Scientist: The target is carbon monoxide dehydrogenase subunit G from Halobacteria.

Its sequence: MVQYNGSMPEVTREFNIGVPVAETWDFFMTPDKMAPCVPGCESVEELEEDIFDAKIGVEVAYTSLTFDAHIEITDKDPSNFAAVEAEASPAGRMPGSATVDGDLEMAEGEDHTTEGEITIEFAIRGRLGSLGESAFKHQCDKLTDEFLANVKEELEGAKVTTE

The starting minibinder: NLLEKLEKKARLMFLALLYLKLTYPESYEPDKELDEILAEIFRIQKKIDAGEASEEDIKEYERAFKRFKKRFIEVVKKIKEEEEKNN

A model of the two together, with the target as the first chain:
């Protein structure tokens, strides 16, 4: 019936990382390495394979604002693609106030690099005013760019740190 | 740098508004003062992005963040008091 067309920002980004695709895949599948790449993520806990809980926090006006997130990898083909669904809400509230759906596609590029594309669809329950919707889209773009930059930095830096 | 610092503050203000909406979905009504502060922030942000912001514009930007934080606390308290009266 009704879809989230007008209130659901979608971000698509292509990326390239200077490590083989298998290493990039292993990174994406390792919660403890991924959590620091997500802006605001304070912790992650693996409940069972491919199912995680996380806490996202920010501090505004001496008030700590915490969101509880539930994340599930819903489909995967190692080194080729993954699909992720997440639900988030303010701490202590019912799940599903916000949702994130992500699709990741990757392949081995030239010189043993990773070529990839990520598509993330963000949605929140209810409507924002027009200014709030513009700010929401802007922040989704920024968060996605920051996330990918963090992943690239960690992966390209990590290949020289194993001893 | 200053531009990254200011952008992170704008993100905090947006996340604070999102928190209010998601935490109090039936009680929260858009606050006129918070909306006006956010509009001022975006107006100045356009000047910053264009490289046209003066030193006074940056001071106004910083003052707007402080006003937002103060009003945010007031709005949260108001909503909580109204919810307690309705119980």
């Amino acid at each position: 019936m009704v879809q989230y067309n007008g209130s659901m920002p979608e971000v698509t980004r292509e990326f390239n990382i200077g490590v083989p695709v298998a290493e990039t895949w292993d990174f994406f599948m390792t919660p403890d390495k991924m959590a620091p790449c997500v802006p605001g993520c304070e912790s992650v806990e693996e409940l069972e394979e491919d199912i995680f809980d996380a806490k996202i926090g920010v501090e505004v006006a001496y008030t700590s604002l915490t969101f509880d997130a539930h994340i599930e990898i819903t489909d995967k083909d190692p080194s080729n693609f993954a699909a992720v669904e997440a639900e988030a809400s303010p701490a202590g509230r019912m799940p599903g106030s916000a949702t994130v759906d992500g699709d990741l596609e990757m392949a081995e590029g030239e010189d043993h690099t990773t070529e990839g594309e990520i598509t993330i669809e963000f949605a929140i329950r209810g409507r924002l005013g027009s200014l709030g919707e513009s700010a929401f889209k802007h922040q989704c773009d920024k968060l996605t760019d920051e996330f990918l930059a963090n992943v690239k930095e960690e992966l390209e830096g990590a290949k020289v740190t194993t001893e | 740098n200053l531009l990254e610092k200011l952008e992170k503050k704008a993100r905090l203000m947006f996340l604070a508004l999102l928190y209010l909406k998601l935490t109090y979905p039936e009680s929260y009504e858009p606050d006129k003062e918070l909306d006006e502060i956010l509009a001022e922030i975006f107006r100045i942000q356009k000047k910053i992005d264009a490289g046209e912001a003066s030193e006074e514009d940056i001071k106004e930007y910083e003052r707007a963040f402080k006003r937002f934080k103060k009003r945010f606390i007031e709005v949260v308290k108001k909503i909580k008091e109204e919810e307690e009266k309705n119980n």

Colleague: All structures and outcomes here are computed predictions, not measurements.

Scientist: Round 1 mutates the binder's first helix: glutamate 7 to glutamine, leucine 12 to aspartate, leucine 15 to lysine and leucine 18 to glutamate. Glu7 pairs with target Lys142, and the leucines cover target Val58, Val60 and Ile124. Does binding drop?

Colleague: Yes, predicted binding drops, and no reliable pose emerges. Charges at 15 and 18 probably suit that greasy surface poorly. The starting design remains our reference.

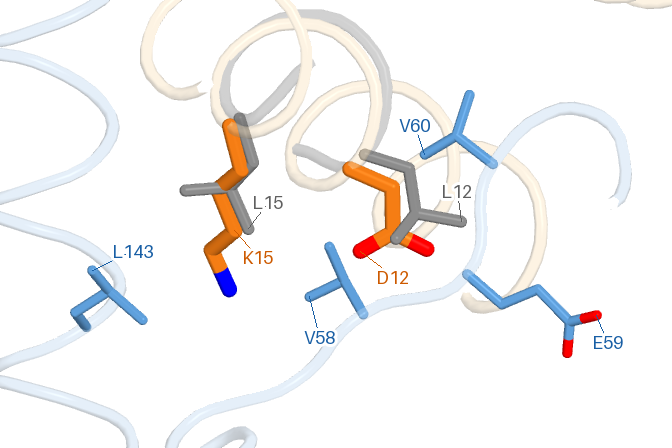
Leucine 12 to aspartate and leucine 15 to lysine, overlaid on the earlier pose (old side chains gray, new orange), with target Val58 and Val60 in blue. Throughout, dashed lines are the polar contacts of just the one model drawn; some don't hold up in repeat predictions, and the text doesn't count them.

Scientist: Round 2 changes lysine 21 to phenylalanine and, in helix three, lysine 69 to methionine. Lys21 touches target Gly126 and Leu128 and hydrogen-bonds to Arg127's backbone; Lys69 touches target Ala61. How does this stack up against the reference?

Colleague: Ahead on predicted binding, so both carry forward. Phe21 lies along the same target loop and reaches Ile124, while Met69 adds target Val60. Extra nonpolar contact plausibly outweighs the lost hydrogen bond.

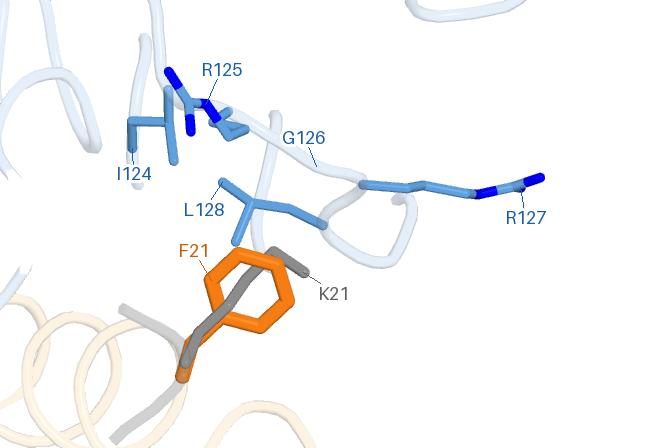
Lysine 21 to phenylalanine, beside target Ile124 through Leu128.

Scientist: Round 3 makes glutamate 7 to lysine, tyrosine 19 to isoleucine, methionine 69 to phenylalanine and valine 75 to isoleucine. Tyr19 rests against target Leu65, Phe67 and Pro90; Val75 has no lasting contact. Does stronger binding result?

Colleague: No, modelled binding weakens, and the pose is uncertain. Losing tyrosine's broad ring may matter, but no mutation is isolated.

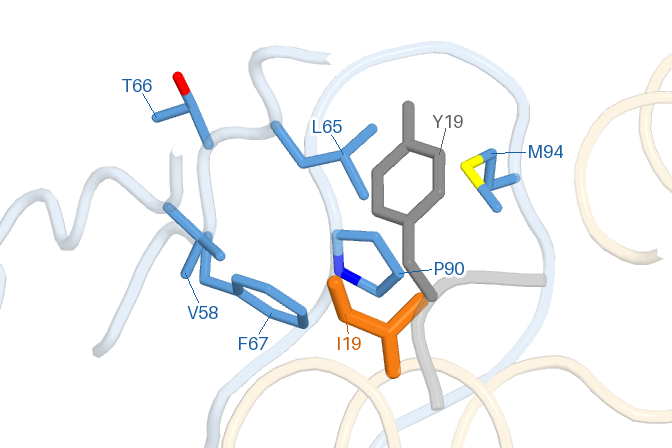
Tyrosine 19 to isoleucine, near target Leu65, Phe67 and Pro90.

Scientist: Round 4 tries glutamate 7 to lysine, arginine 11 to lysine, phenylalanine 14 to leucine and, in helix two, leucine 38 to alanine. The first three contact Gln139 on a target helix, whose Ala135 lies near binder Leu38. Is affinity enhanced?

Colleague: No, predicted affinity is greatly diminished. Several contacts with that helix may weaken together, though there's no dependable pose to check.

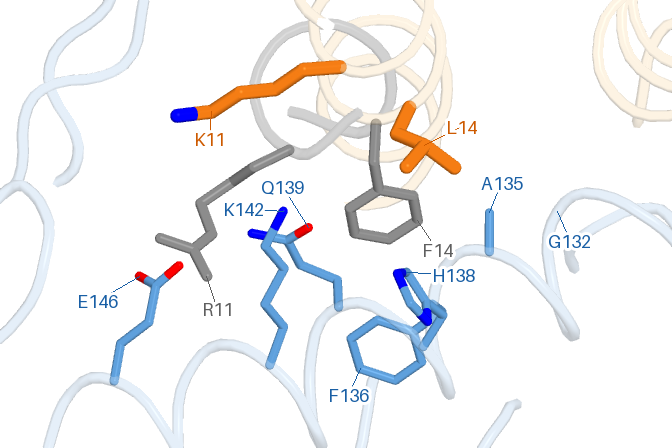
Arginine 11 to lysine and phenylalanine 14 to leucine, near target Phe136, Gln139 and Glu146.

Scientist: Round 5 has glutamate 7 to glutamine, arginine 11 to lysine, leucine 22 to lysine and phenylalanine 72 to isoleucine. Leu22 meets target Pro90 and Ser97, and Phe72 meets target Val60. Can I order this without worrying about losing binding?

Colleague: No, binding is expected to fall sharply, with no clear placement. A charge against target Pro90 is one possible cause.

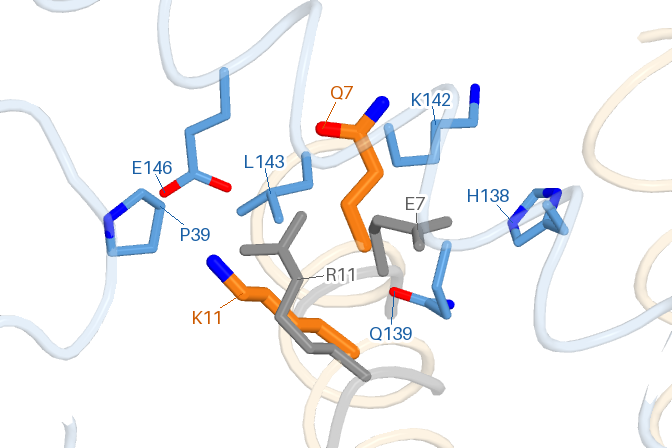
Arginine 11 to lysine and glutamate 7 to glutamine, overlaid on the earlier pose near target Gln139, Lys142 and Glu146.

Scientist: Round 6 changes leucine 15 to methionine and glutamine 45 to serine, which touch target Val58 and His138 respectively. Does binding drop?

Colleague: No, it's predicted to hold steady, and the reference stays. Ser45 keeps its contact and Met15 adds target Phe67, perhaps offset by lost hydrogen bonds to target Gln139.

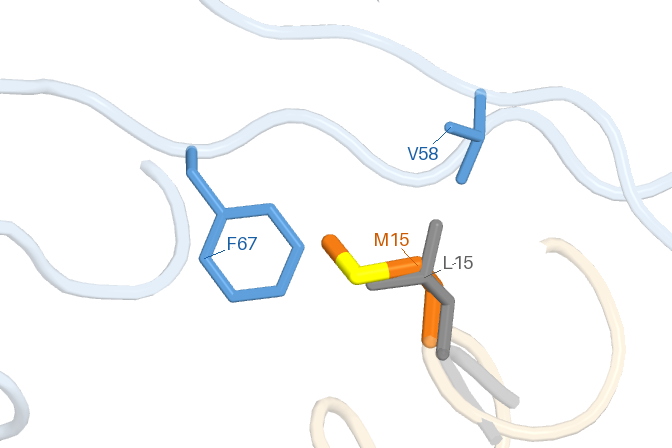
Leucine 15 to methionine, beside target Val58 and Phe67.

Scientist: Round 7 makes alanine 10 to tyrosine, phenylalanine 14 to leucine, leucine 18 to phenylalanine and leucine 38 to phenylalanine. Ala10 grazes target Gln139; Phe14 covers target Ala135, Phe136 and Gln139. How does it stack up?

Colleague: Roughly level in predicted binding, so nothing is kept. Leu14 retains only target Gln139 and Tyr10 merely skims the surface, but Phe18 gains target Leu128 and Phe136, and Phe38 gains target Leu131. Gains and losses may cancel.

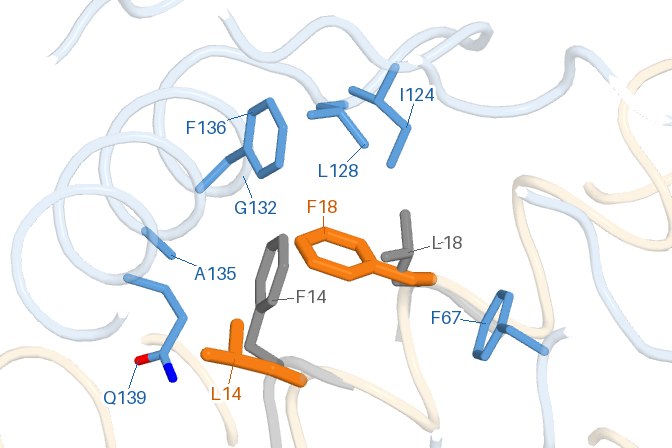
Phenylalanine 14 to leucine and leucine 18 to phenylalanine, near target Ile124, Leu128 and Phe136.

Scientist: Round 8 pairs glutamate 7 to glutamine with leucine 22 to glutamine. Glu7 hydrogen-bonds to target His138 and Gln139, and Leu22 still meets target Pro90. Does that bring stronger binding?

Colleague: No, computed binding weakens greatly, leaving no trustworthy pose. Position 22 may need a nonpolar side chain, although both polar replacements come with Gln7.

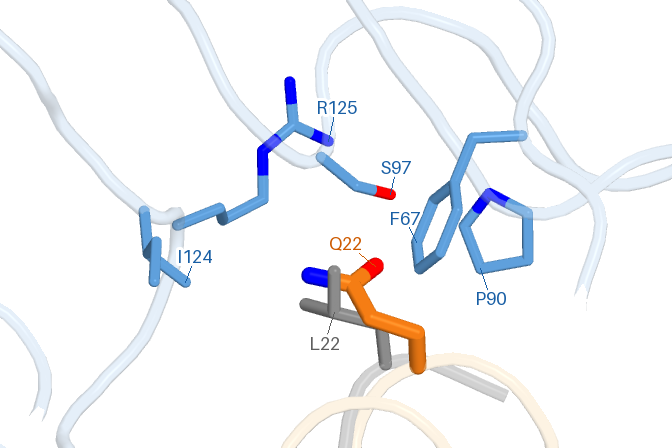
Leucine 22 to glutamine, overlaid on the earlier pose near target Pro90 and Ser97.

Scientist: Round 9 makes arginine 11 to threonine and leucine 15 to phenylalanine. Arg11 forms a salt bridge with target Glu146; Leu15 touches only target Val58. Is affinity enhanced?

Colleague: Yes, predicted affinity is enhanced, and this becomes the reference. The binder shifts, Thr11 hydrogen-bonds to target Glu146, and Phe15 spans target Pro39, Gly40, Ile56, Val58 and Phe67. The ring probably fills space that leucine leaves empty, and the shorter threonine may permit the shift.

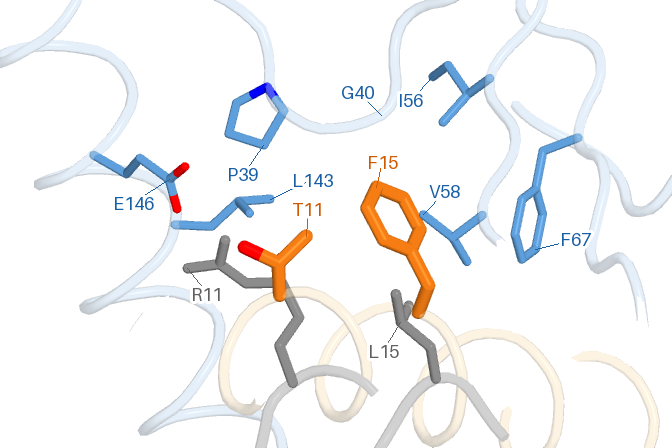
Arginine 11 to threonine and leucine 15 to phenylalanine, near target Ile56, Val58, Phe67 and Glu146.

Scientist: Round 10 has glutamate 7 to lysine, lysine 9 to arginine, leucine 12 to glutamate and alanine 16 to methionine. Glu7 grazes target Glu146, Leu12 touches target Val58, Ala16 brushes target Leu65, and Lys9 has no regular partner. Does binding improve?

Colleague: Yes, by a large predicted margin, and all four carry forward. Met16 covers target Val60 and Leu65, Lys7 meets target Glu146, Glu12 rests on target Val60, and Arg9 stays free. Filling a gap and removing a like charge could both help.

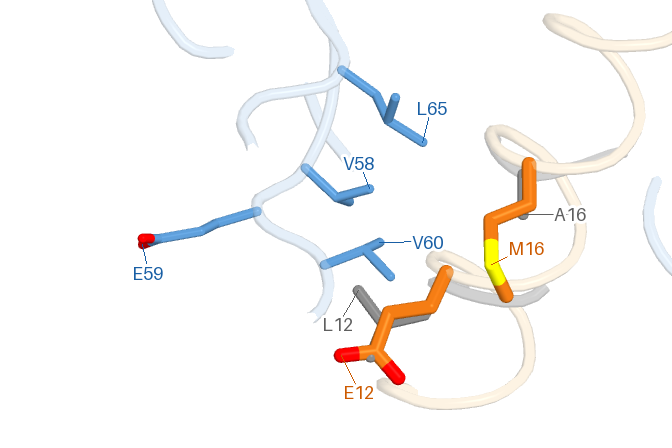
Leucine 12 to glutamate and alanine 16 to methionine, near target Val58, Val60 and Leu65.

Scientist: Round 11 tries lysine 7 to glutamine and leucine 17 to proline. Leu17 sits against target Leu128, Ala135 and Phe136. Can I order it without losing binding?

Colleague: No, expect a steep drop, with the pose unresolved. Proline lacks the backbone hydrogen that helices use for bonding, so it likely disrupts helix one.

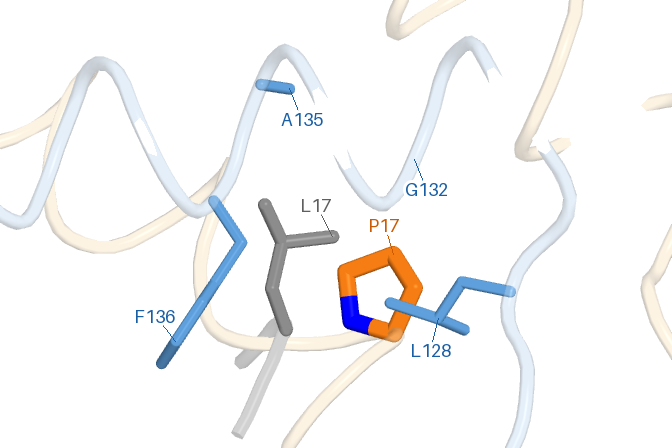
Leucine 17 to proline, overlaid on the earlier pose near target Leu128, Ala135 and Phe136.

Scientist: Round 12 changes lysine 7 to glutamate and methionine 69 to isoleucine, at contacts with target Glu146 and Val60 respectively. Does binding drop?

Colleague: Yes, predicted binding drops. Glu7 puts a negative charge beside target Glu146, and Ile69 only brushes target Val60 and Ala61. Repulsion and looser packing are both plausible causes.

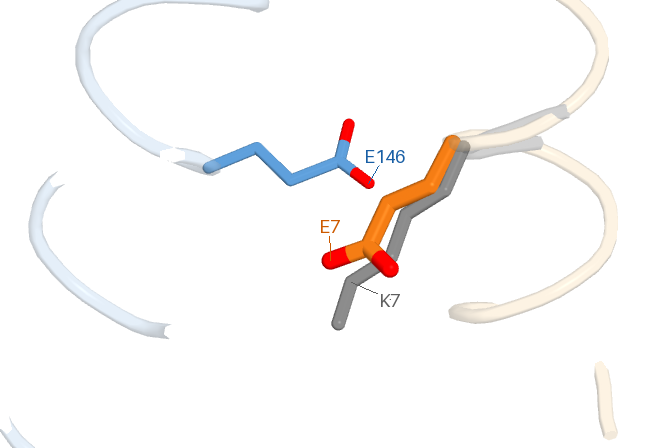
Lysine 7 to glutamate, beside target Glu146.

Scientist: Round 13 makes methionine 16 to isoleucine and leucine 20 to alanine. Met16 bridges target Val60 and Leu65; Leu20 touches target Leu128. How does this compare with the reference?

Colleague: Far behind on modelled binding. Ile16 loses target Val60, and Ala20 scarcely reaches target Leu128, suggesting that length matters at one or both positions.

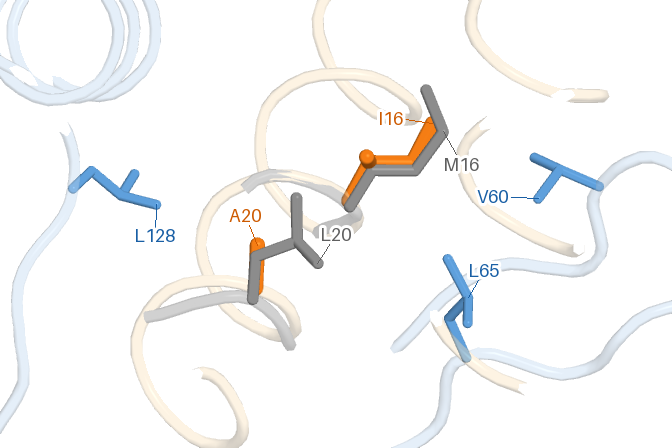
Methionine 16 to isoleucine and leucine 20 to alanine, near target Val60, Leu65 and Leu128.

Scientist: Round 14 combines tyrosine 19 to isoleucine with phenylalanine 21 to lysine. Tyr19 still covers target Leu65, Phe67 and Pro90, while Phe21 now extends from target Ile124 to Phe136. Does stronger binding result?

Colleague: No, predicted binding weakens greatly, without a convincing pose. Removing both rings probably strips away substantial nonpolar contact.

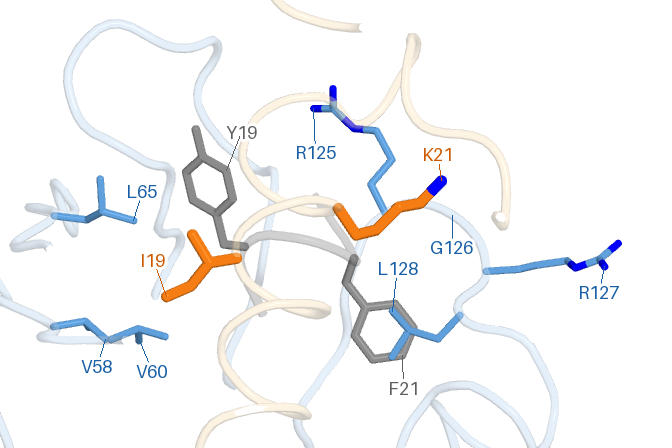
Phenylalanine 21 to lysine and tyrosine 19 to isoleucine, near target Leu65, Arg127 and Leu128.

Scientist: Round 15 has leucine 17 to alanine and phenylalanine 72 to tyrosine. Leu17 contacts target Leu128, Ala135 and Phe136; Phe72 now touches target Leu65. Is affinity enhanced?

Colleague: No, computed affinity is much diminished. The binder shifts, Ala17 loses steady contact, and Tyr72 only grazes target Leu65. The missing leucine may be responsible, though the added hydroxyl could contribute.

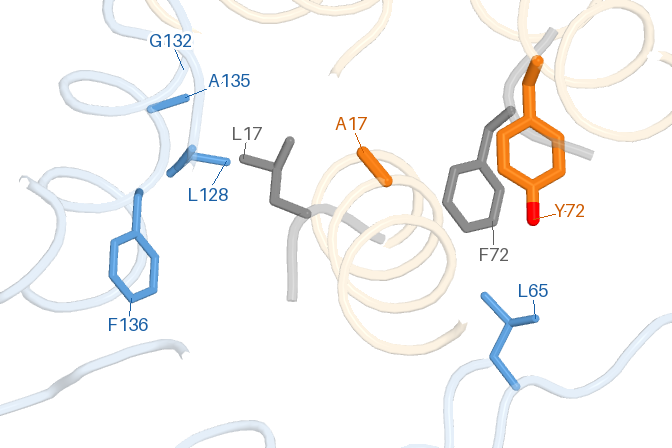
Leucine 17 to alanine and phenylalanine 72 to tyrosine, near target Leu65, Leu128 and Phe136.

Scientist: Which design is best overall?

Colleague: Round 10's, which also carries the mutations from rounds 2 and 9. It is predicted to bind far better than the start, with a confidently modelled interface.

Its sequence: NLLEKLKKRATEMFFMLLYLFLTYPESYEPDKELDEILAEIFRIQKKIDAGEASEEDIKEYERAFKRFMKRFIEVVKKIKEEEEKNN

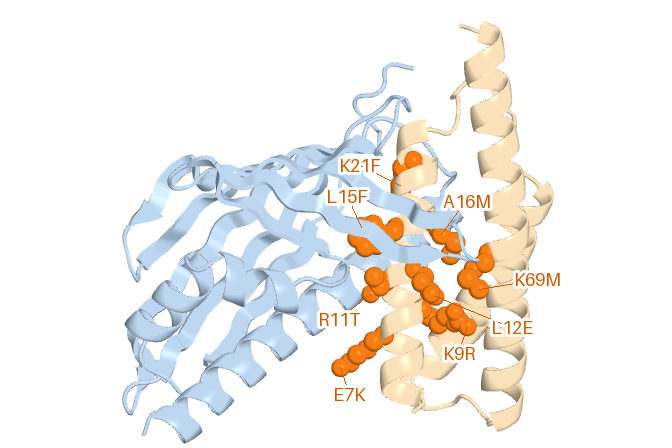
The final complex, with target pale blue, binder pale orange and side chains that differ from the start as orange spheres.

Scientist: So what does this target want from a binder?

Colleague: The predictions favor an unbroken first helix rich in large nonpolar side chains. Aromatic rings suit four sites: Phe14 against target Phe136 and Leu143, Phe15 against target Ile56 and Phe67, Tyr19 against target Leu65 and Pro90, and Phe21 along the target's Ile124 loop. Binder Met16, Leu17, Leu18, Leu20 and Leu22 fill in around them, supported by Met69 and Phe72. At the edge, lysine at 7 appears preferable to glutamate beside target Glu146, and position 12 can accommodate a charge.

They disfavor proline within that helix, shorter side chains at 16, 17 and 20, loss of the rings at 19 and 21, and polar or charged residues at 15, 18 and 22. Because the mutations come in groups, each single-position preference remains an inference.